Student: The target is a glycoside hydrolase family 104 protein from Pseudomonadota: MIEKLRAALADTNVRAFLHVIRAGEGTADDDGYRRQFGGELFTDFSRHPNRAITKTLGDKQLTSTAAGAYQFLGRTWSECQAALNLPDFSPASQDLAAVFLIARRKGLRACHSRPS

The starting binder is a nanobody, numbered sequentially along its chain: QVQLVESGGGLVQPGGSLRLSCAASGFTLSLYVMGWFRQDPGKEREFVAALYSLSDGGAYADSVKGRFTISRDNAKNTLYLQMNNPKPEDTAVYYCARRRIGYYGYGAGDFGYWGQGTQVTVSS

The predicted pose of the binder on its target:
């Protein structure tokens, strides 16, 4: 499984698709792999930060564990890490998890209408 | 042409449930961060929930966490807000919105495309 995902990452079209997702997540910049919920950066790629960050917006608060170039929630990352035996939260591991989720999504929506 | 059309609003009793829909056209909904906002008359739009592109889940305002669930159906290009156990303070016009490309905030100004809204009234 993981070897097929690594091969997919060599494909220019797959890399372009991942960049579109990162652009929509606000993580297409050089710091995007280190971005947490609300824009703060982490520095340790050994693991998903798994920090519940709270931001105040007006008189309301919101909280999320989202981190990385694809804004993985802590629970979503744990699922990807277990399925792929990912050793860390490095950019390479993040890209592999992203392709895994995309591939799983295609399998779940085999009759999904194409863009056009 | 990007369009967002909300539906499913109406009157709901406290403790009940209601499901809002947002039909998207002109773009693939799952490639963007999508959000729900709400607005009382005379106030600014406030964040309710957002759904990430790849993660299985979303970010929620703490006031709705555990009661509301954001989701999508990629085949229908439609975003949902499942409102369980609503309270009178959840009464508002609810808006579907798409976050601006390159933004990572959750304020209304970080979102660039909006629907016209659907009224939700929770009886007291």
């Amino acid at each position: 499984m993981i070897e097929k995902l690594r091969a997919a990452l060599a494909d220019t079209n797959v890399r372009a698709f991942l960049h579109v997702i990162r652009a929509g997540e606000g993580t297409a910049d050089d710091d995007g792999y280190r971005r947490q919920f609300g824009g703060e950066l982490f520095t340790d790629f050994s693991r998903h930060p798994n920090r519940a960050i709270t931001k105040t917006l007006g008189d309301k608060q919101l909280t999320s564990t989202a981190a990385g170039a694809y804004q993985f929630l802590g629970r979503t990352w744990s699922e990807c890490q277990a399925a792929l035996n990912l050793p860390d939260f490095s950019p390479a591991s993040q890209d592999l998890a992203a392709v895994f989720l995309i591939a799983r999504r295609k399998g779940l929506r085999a009759c999904h209408s194409r863009p056009s | 042409q990007v369009q967002l059309v909300e539906s499913g609003g109406g009157l709901v009793q406290p403790g009940g449930s209601l499901r809002l829909s947002c039909a998207a056209s002109g773009f693939t909904l799952s490639l963007y961060v999508m959000g729900w906002f709400r607005q009382d008359p005379g106030k600014e739009r406030e964040f309710v929930a957002a759904l990430y592109s790849l993660s299985d889940g979303g970010a929620y305002a703490d006031s709705v966490k555990g009661r509301f669930t954001i989701s999508r159906d990629n085949a229908k290009n439609t975003l949902y807000l499942q409102m369980n156990n609503p309270k009178p303070e959840d009464t508002a016009v609810y808006y579907c919105a798409r976050r601006r490309i390159g933004y990572y905030g959750y304020g209304a100004g970080d979102f660039g495309y909006w629907g016209q809204g659907t009224q939700v009234t929770v009886s007291s």

How does it sit?

Tutor: All structures and outcomes here are computed predictions, not measurements. In CDR2, Y52 lies against target A66, Q71 and L73, L54 meets target I21, Y70 and A98, and S55 hydrogen-bonds to the target backbone. CDR3 reaches target A23, E25 and the loop around F37. CDR1's L31 rests on target F17 and I21, while the framework meets the target strand around L62.

Student: What does the substitution R99Q do?

Tutor: R99 in CDR3 forms a salt bridge with target E25 and hydrogen-bonds to its backbone. The predicted effect is strongly negative. The mutant has no reliable pose, perhaps because the shorter, neutral glutamine cannot anchor the loop as arginine does.

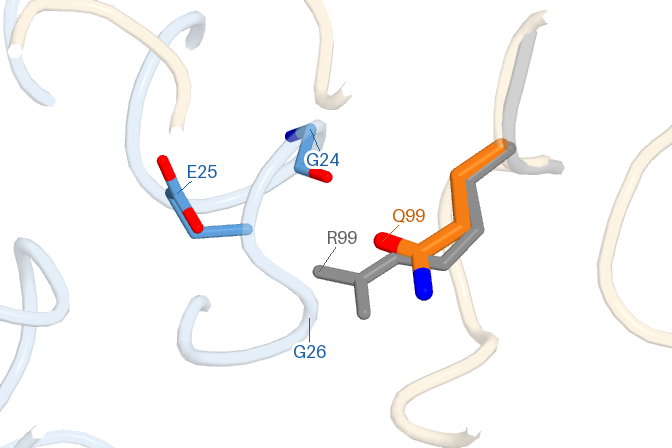
R99Q overlaid on the earlier pose near target G24, E25 and G26, with the old side chain gray, the new one orange and target residues blue. Throughout, dashed lines are the polar contacts of just the one model drawn; the description keeps to bonds found in a majority of the models.

Student: What about S30T, G58H and Y104F together?

Tutor: S30 grazes target R105, G58 grazes target L73, and Y104 lies against target R35, G38 and G39. This mutant is predicted to weaken binding greatly. Its placement is uncertain, so the contacts cannot single out a cause.

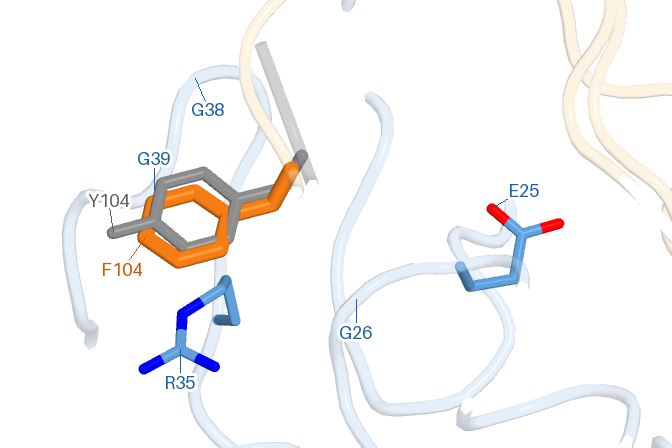
Y104F near target R35, G38 and G39.

Student: And S55P?

Tutor: S55 hydrogen-bonds to the backbone of target Q71 and L73 and touches target T76. The predicted effect is negative. No dependable pose emerges, but proline has neither a hydroxyl nor a backbone NH, so it probably forfeits those bonds.

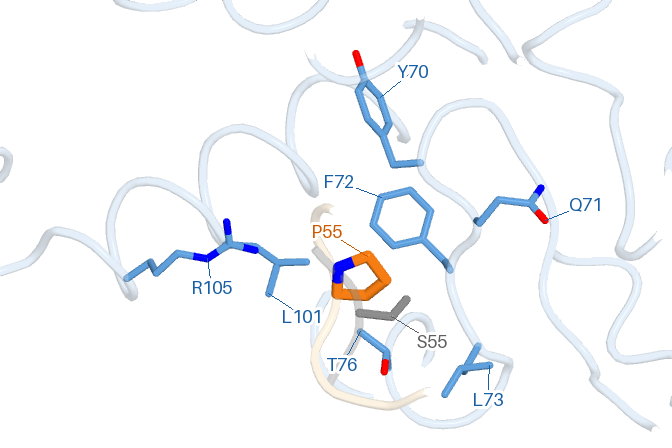
S55P near target Q71, L73 and T76.

Student: How does G57M fare?

Tutor: G57 in CDR2 only brushes target L73. The substitution is predicted to weaken binding. Methionine reaches target R75, but binder S55 loses both bonds to the target backbone, suggesting that the added bulk unsettles the loop.

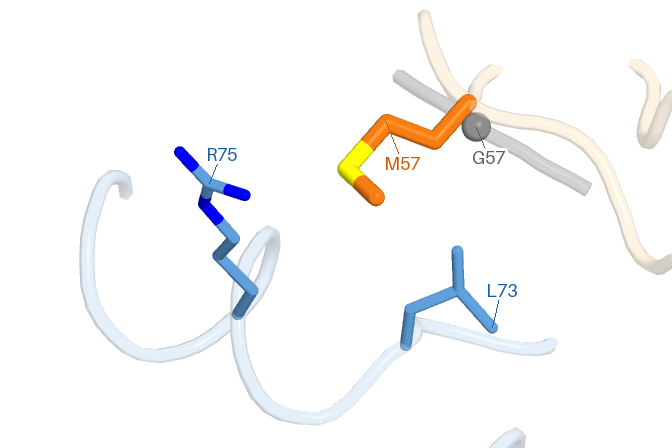
G57M near target L73 and R75.

Student: What happens with S53L?

Tutor: S53 in CDR2 touches target E25, and its backbone hydrogen-bonds to target E25 and R105. The predicted effect is strongly positive, making this the running best. Leucine keeps those bonds and adds packing against target I21 and G24, while binder L54 gains target I102. Covering this helix face with a nonpolar side chain likely outweighs the contacts lost at binder Y52 and D56.

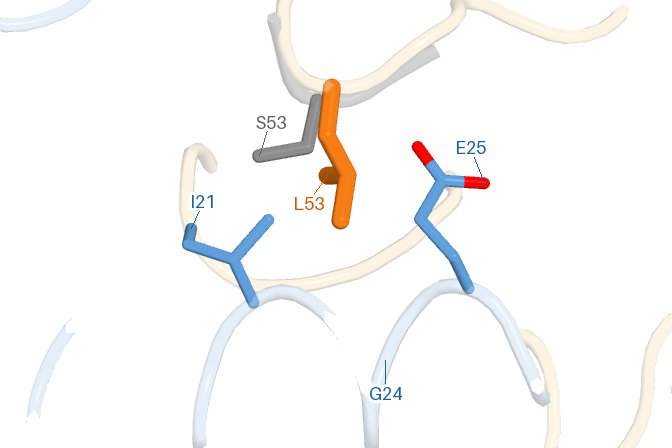
S53L near target I21, G24 and E25.

Student: With L53 carried forward, what does S30D do?

Tutor: S30 in CDR1 has no lasting contact with the target. Predicted binding is essentially unchanged, and the substitution is not kept. Aspartate finds no steady partner either, which may be why its charge matters little.

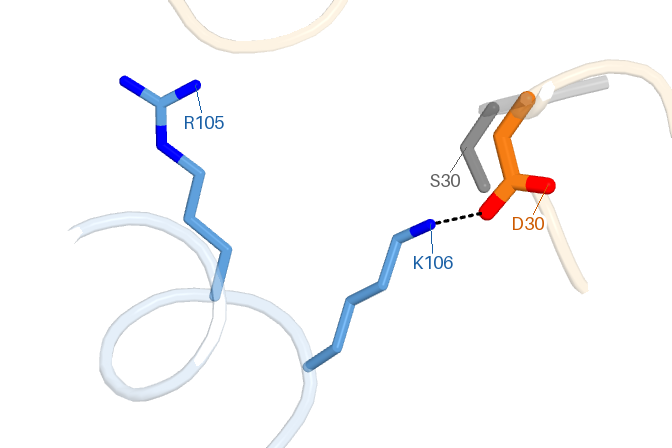
S30D near target R105 and K106.

Student: What about I101P, G102L and Y106F in CDR3?

Tutor: I101 rests on target A23, G102 shares a backbone hydrogen bond with it, and Y106 lies against target F37 and L62. Together the substitutions are predicted to strengthen binding, and all three join the running best. P101 only skims target A23, but L102 packs there and keeps the bond, while F106 retains both nonpolar partners. Binder Y52 and D56 regain their lost contacts, though R99 loses its salt bridge. The loop may sit better, but no single substitution can take the credit.

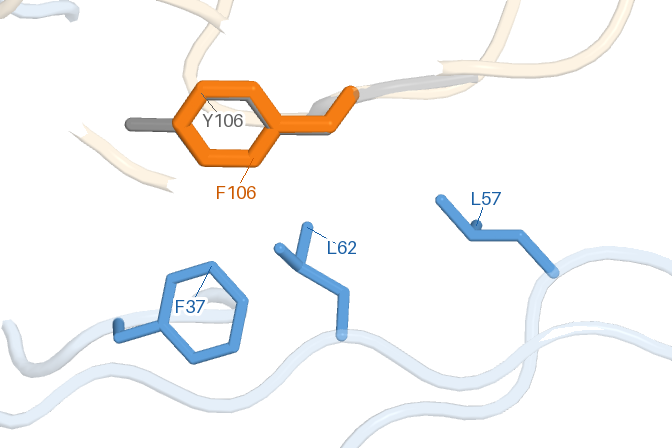
Y106F near target F37, L57 and L62.

Student: And Y52M, D56S and G57L in CDR2?

Tutor: Y52 hydrogen-bonds to target S64 and lies against target A66, Q71 and L73. D56 has a backbone bond to target T76, and G57 grazes target L73. The predicted effect is strongly negative. L57 packs against target L73, but M52 and S56 hardly reach the target, and binder S55 loses its hydrogen bonds. Losing the aromatic ring may contribute, though this mutant does not isolate it.

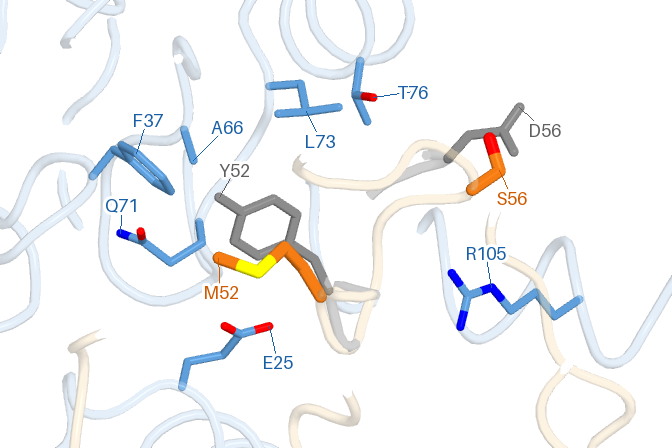
Y52M and D56S near target A66, Q71, L73, T76 and R105.

Student: What do S30G, L53S and L102N do together?

Tutor: S30 has no steady partner, L53 covers target I21, G24 and E25, and L102 rests on target A23. The predicted effect is about neutral, so the running best stands. G30 gains a backbone bond to target R105, S53 adds a hydrogen bond to target E25, and N102 keeps only the backbone bond. New polar contacts may offset the lost packing.

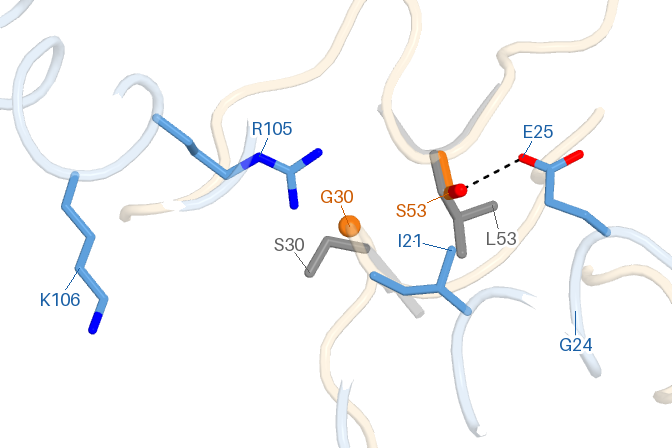
L53S and S30G near target I21, E25 and R105.

Student: How does S55P fare on this running best?

Tutor: S55 still bonds to the backbone of target Q71 and L73. Proline is predicted to weaken binding sharply. It touches target L73 and T76 but makes neither bond, and binder D56 loses its bond to target T76. Packing alone apparently cannot replace this polar network.

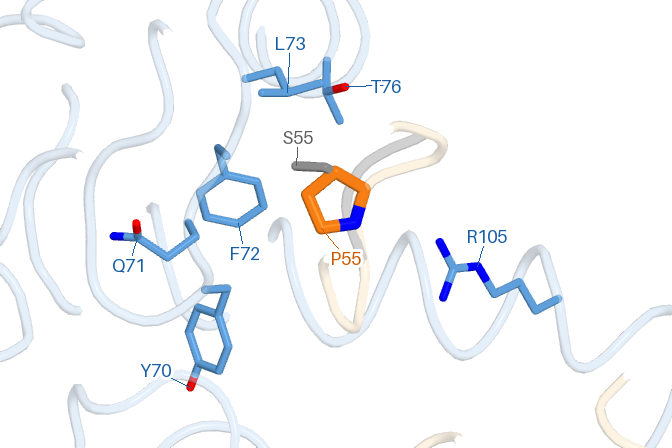
S55P beside target Q71, L73 and T76.

Student: What about Y52S?

Tutor: Y52 sets its ring against target A66, Q71 and L73 and bonds to target S64. The predicted effect is large and negative. Serine merely grazes target E25, and binder D56 loses its backbone bond. A hydroxyl on so short a side chain probably leaves the ring's space empty.

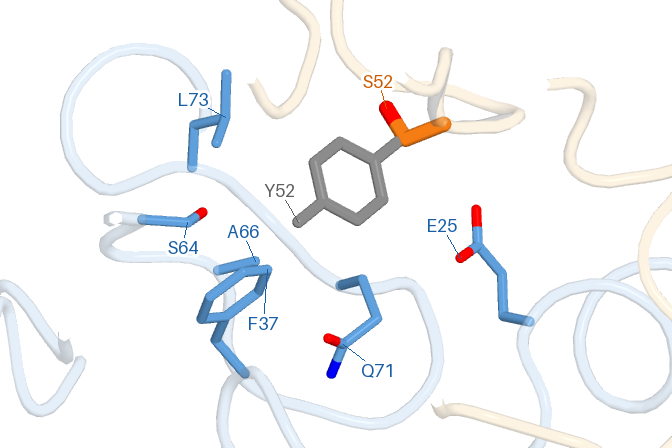
Y52S near target S64, A66, Q71 and L73.

Student: And L53W, D56Y and A59Y?

Tutor: L53 covers target I21, G24 and E25, D56 bonds to target T76, and A59 brushes target L62. This mutant is predicted to weaken binding greatly. It cannot be placed with confidence. Three large aromatics may overcrowd CDR2, but there are no contacts to confirm that.

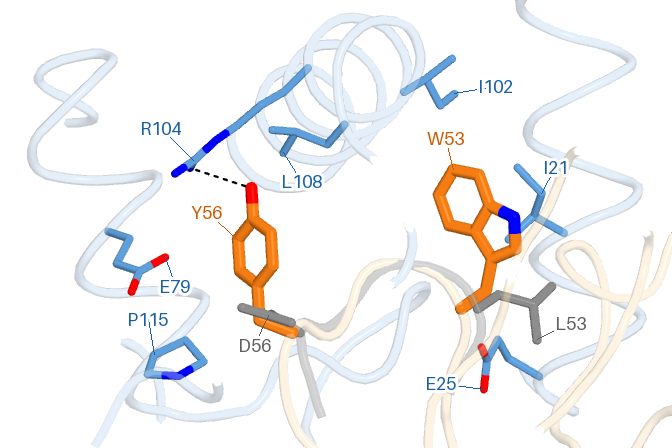
L53W and D56Y near target I21, E25, E79 and R104.

Student: What does V33W do?

Tutor: V33 in CDR1 lightly touches target G24 and E25. The predicted effect is strongly negative. Tryptophan packs against target E25 and hydrogen-bonds to it, yet binder Y52, D56 and D62 each lose a contact. Its bulk seems to gain a local interaction at its neighbours' expense.

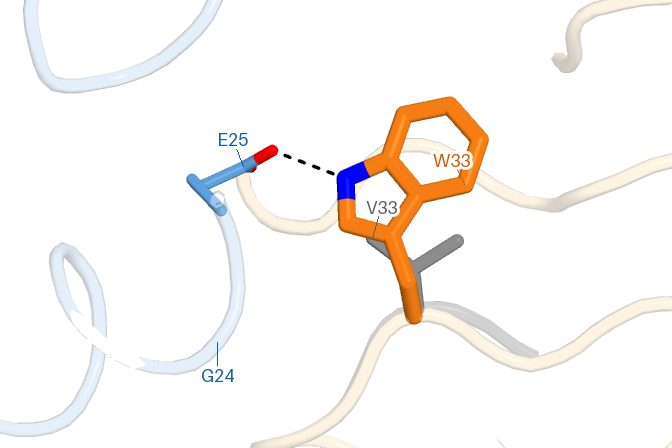
V33W near target G24 and E25.

Student: How about L53A?

Tutor: L53 lies along target I21, G24 and E25. Alanine is predicted to weaken binding greatly. It makes backbone bonds to target E25 and R105 but loses the packing, which suggests that the leucine side chain itself matters.

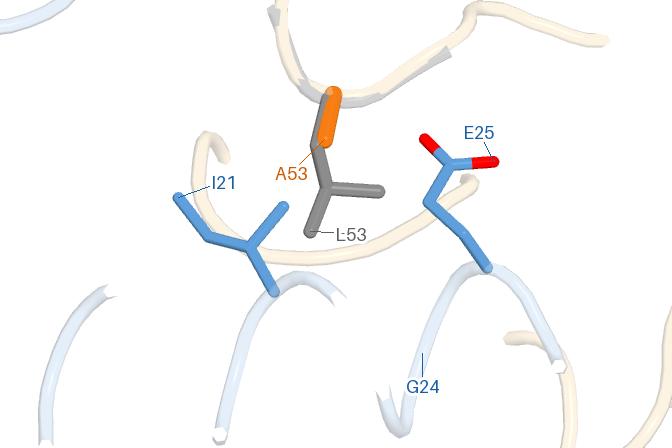
L53A near target I21, G24 and E25.

Student: What comes of S30D, Y52T and A59M?

Tutor: S30 lacks a steady contact, Y52 meets target S64, A66, Q71 and L73, and A59 skims target L62. The predicted effect is negative. M59 reaches target F37 and S64, and binder D56 trades its backbone bond for a salt bridge with target R104, but T52 makes only glancing contact. The gains probably fall short of replacing the ring.

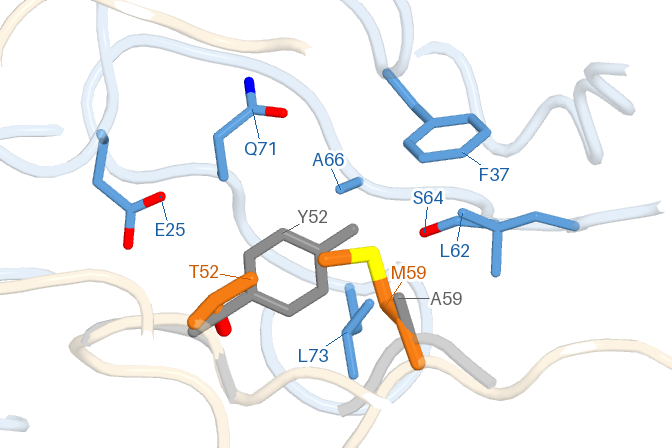
Y52T and A59M near target F37, S64 and Q71.

Student: And Y52F?

Tutor: Y52 offers its hydroxyl to target S64 and its ring to target A66, Q71 and L73. The predicted effect is positive, and this becomes the running best. Phenylalanine gives up the hydrogen bond, keeps the packing and adds target F37, which binder A59 now touches too. Removing the hydroxyl may let the ring settle against that nonpolar neighbour.

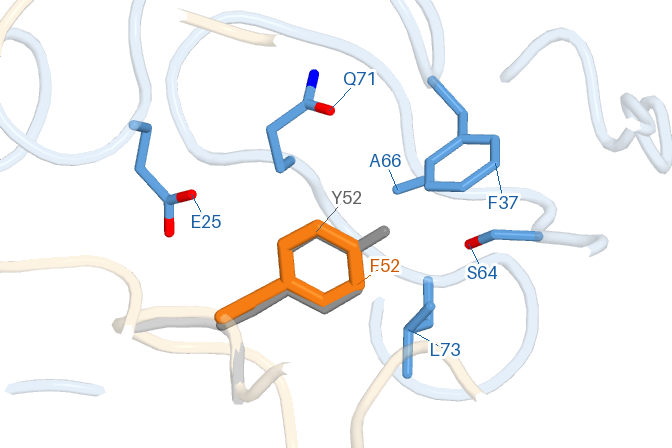
Y52F near target F37, S64, A66, Q71 and L73.

Student: With F52 in place, what does L53S do alone?

Tutor: L53 still covers target I21, G24 and E25. Serine is predicted to weaken binding. It keeps the backbone bonds and touches target E25, but no longer reaches target I21 or G24, again pointing to the value of covering that helix.

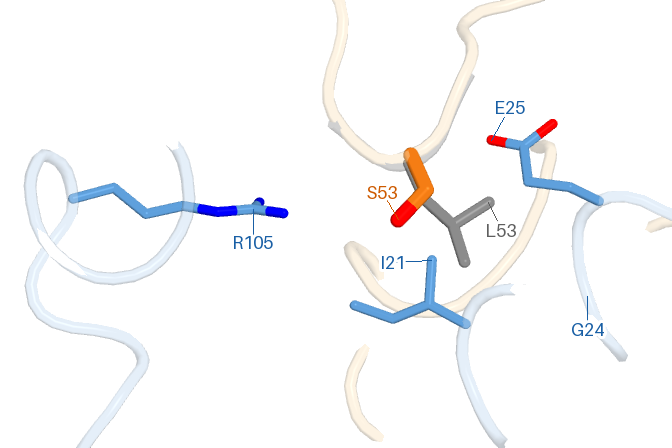
L53S near target I21, G24, E25 and R105.

Student: What about F52Y, P101V and L102M?

Tutor: F52 meets target F37, A66, Q71 and L73, while P101 grazes target A23 and L102 packs and bonds there. The predicted effect is negative. V101 rests on target A23, and M102 extends to target G26, A28 and D29. Y52 regains target S64, but both it and binder A59 lose target F37. That reversal plausibly contributes, though the CDR3 substitutions may too.

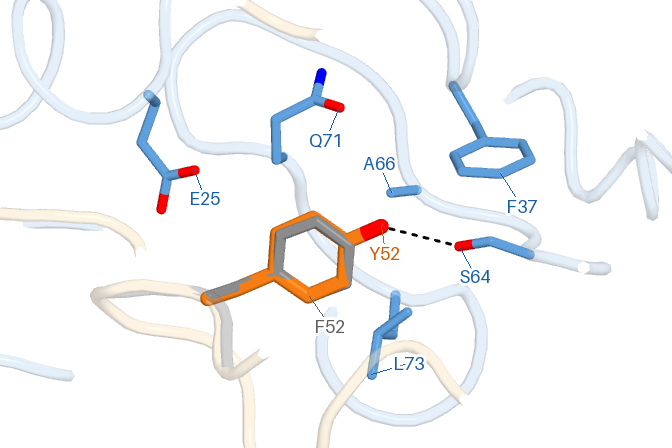
F52Y near target F37, S64, A66, Q71 and L73.

Student: Which design is best overall?

Tutor: The one carrying Y52F, S53L, I101P, G102L and Y106F. Its interface is modelled confidently, and it is predicted to bind far more strongly than the start: QVQLVESGGGLVQPGGSLRLSCAASGFTLSLYVMGWFRQDPGKEREFVAALFLLSDGGAYADSVKGRFTISRDNAKNTLYLQMNNPKPEDTAVYYCARRRPLYYGFGAGDFGYWGQGTQVTVSS

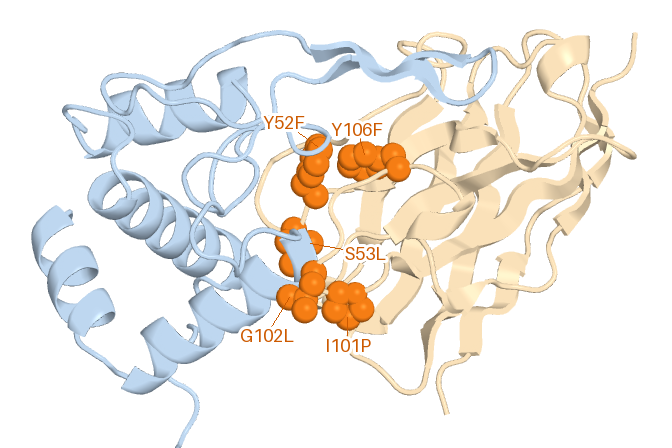
The whole final complex, with the target pale blue, the binder pale orange and side chains that differ from the start as orange spheres.

Student: So what does this target want from a binder?

Tutor: The predictions favor a closely fitted CDR2. Position 52 does best with an aromatic ring, preferably phenylalanine, against target F37, A66, Q71 and L73. Position 53 favors leucine over smaller residues on the helix at target I21, G24 and E25. Position 55 favors serine, able to bond to the target backbone, over proline. Binder L54 also packs extensively, though it is never varied.

In CDR3, the predictions favor arginine over glutamine at 99, beside target E25, and favor P101, L102 and F106 as a group. Binder position 30 tolerates aspartate without benefit.

They disfavor shrinking binder positions 52 or 53, and adding bulk such as tryptophan at 33 or methionine at 57. A new contact seems worth little when it disturbs CDR2's hydrogen bonds to the target stretch from Q71 to T76.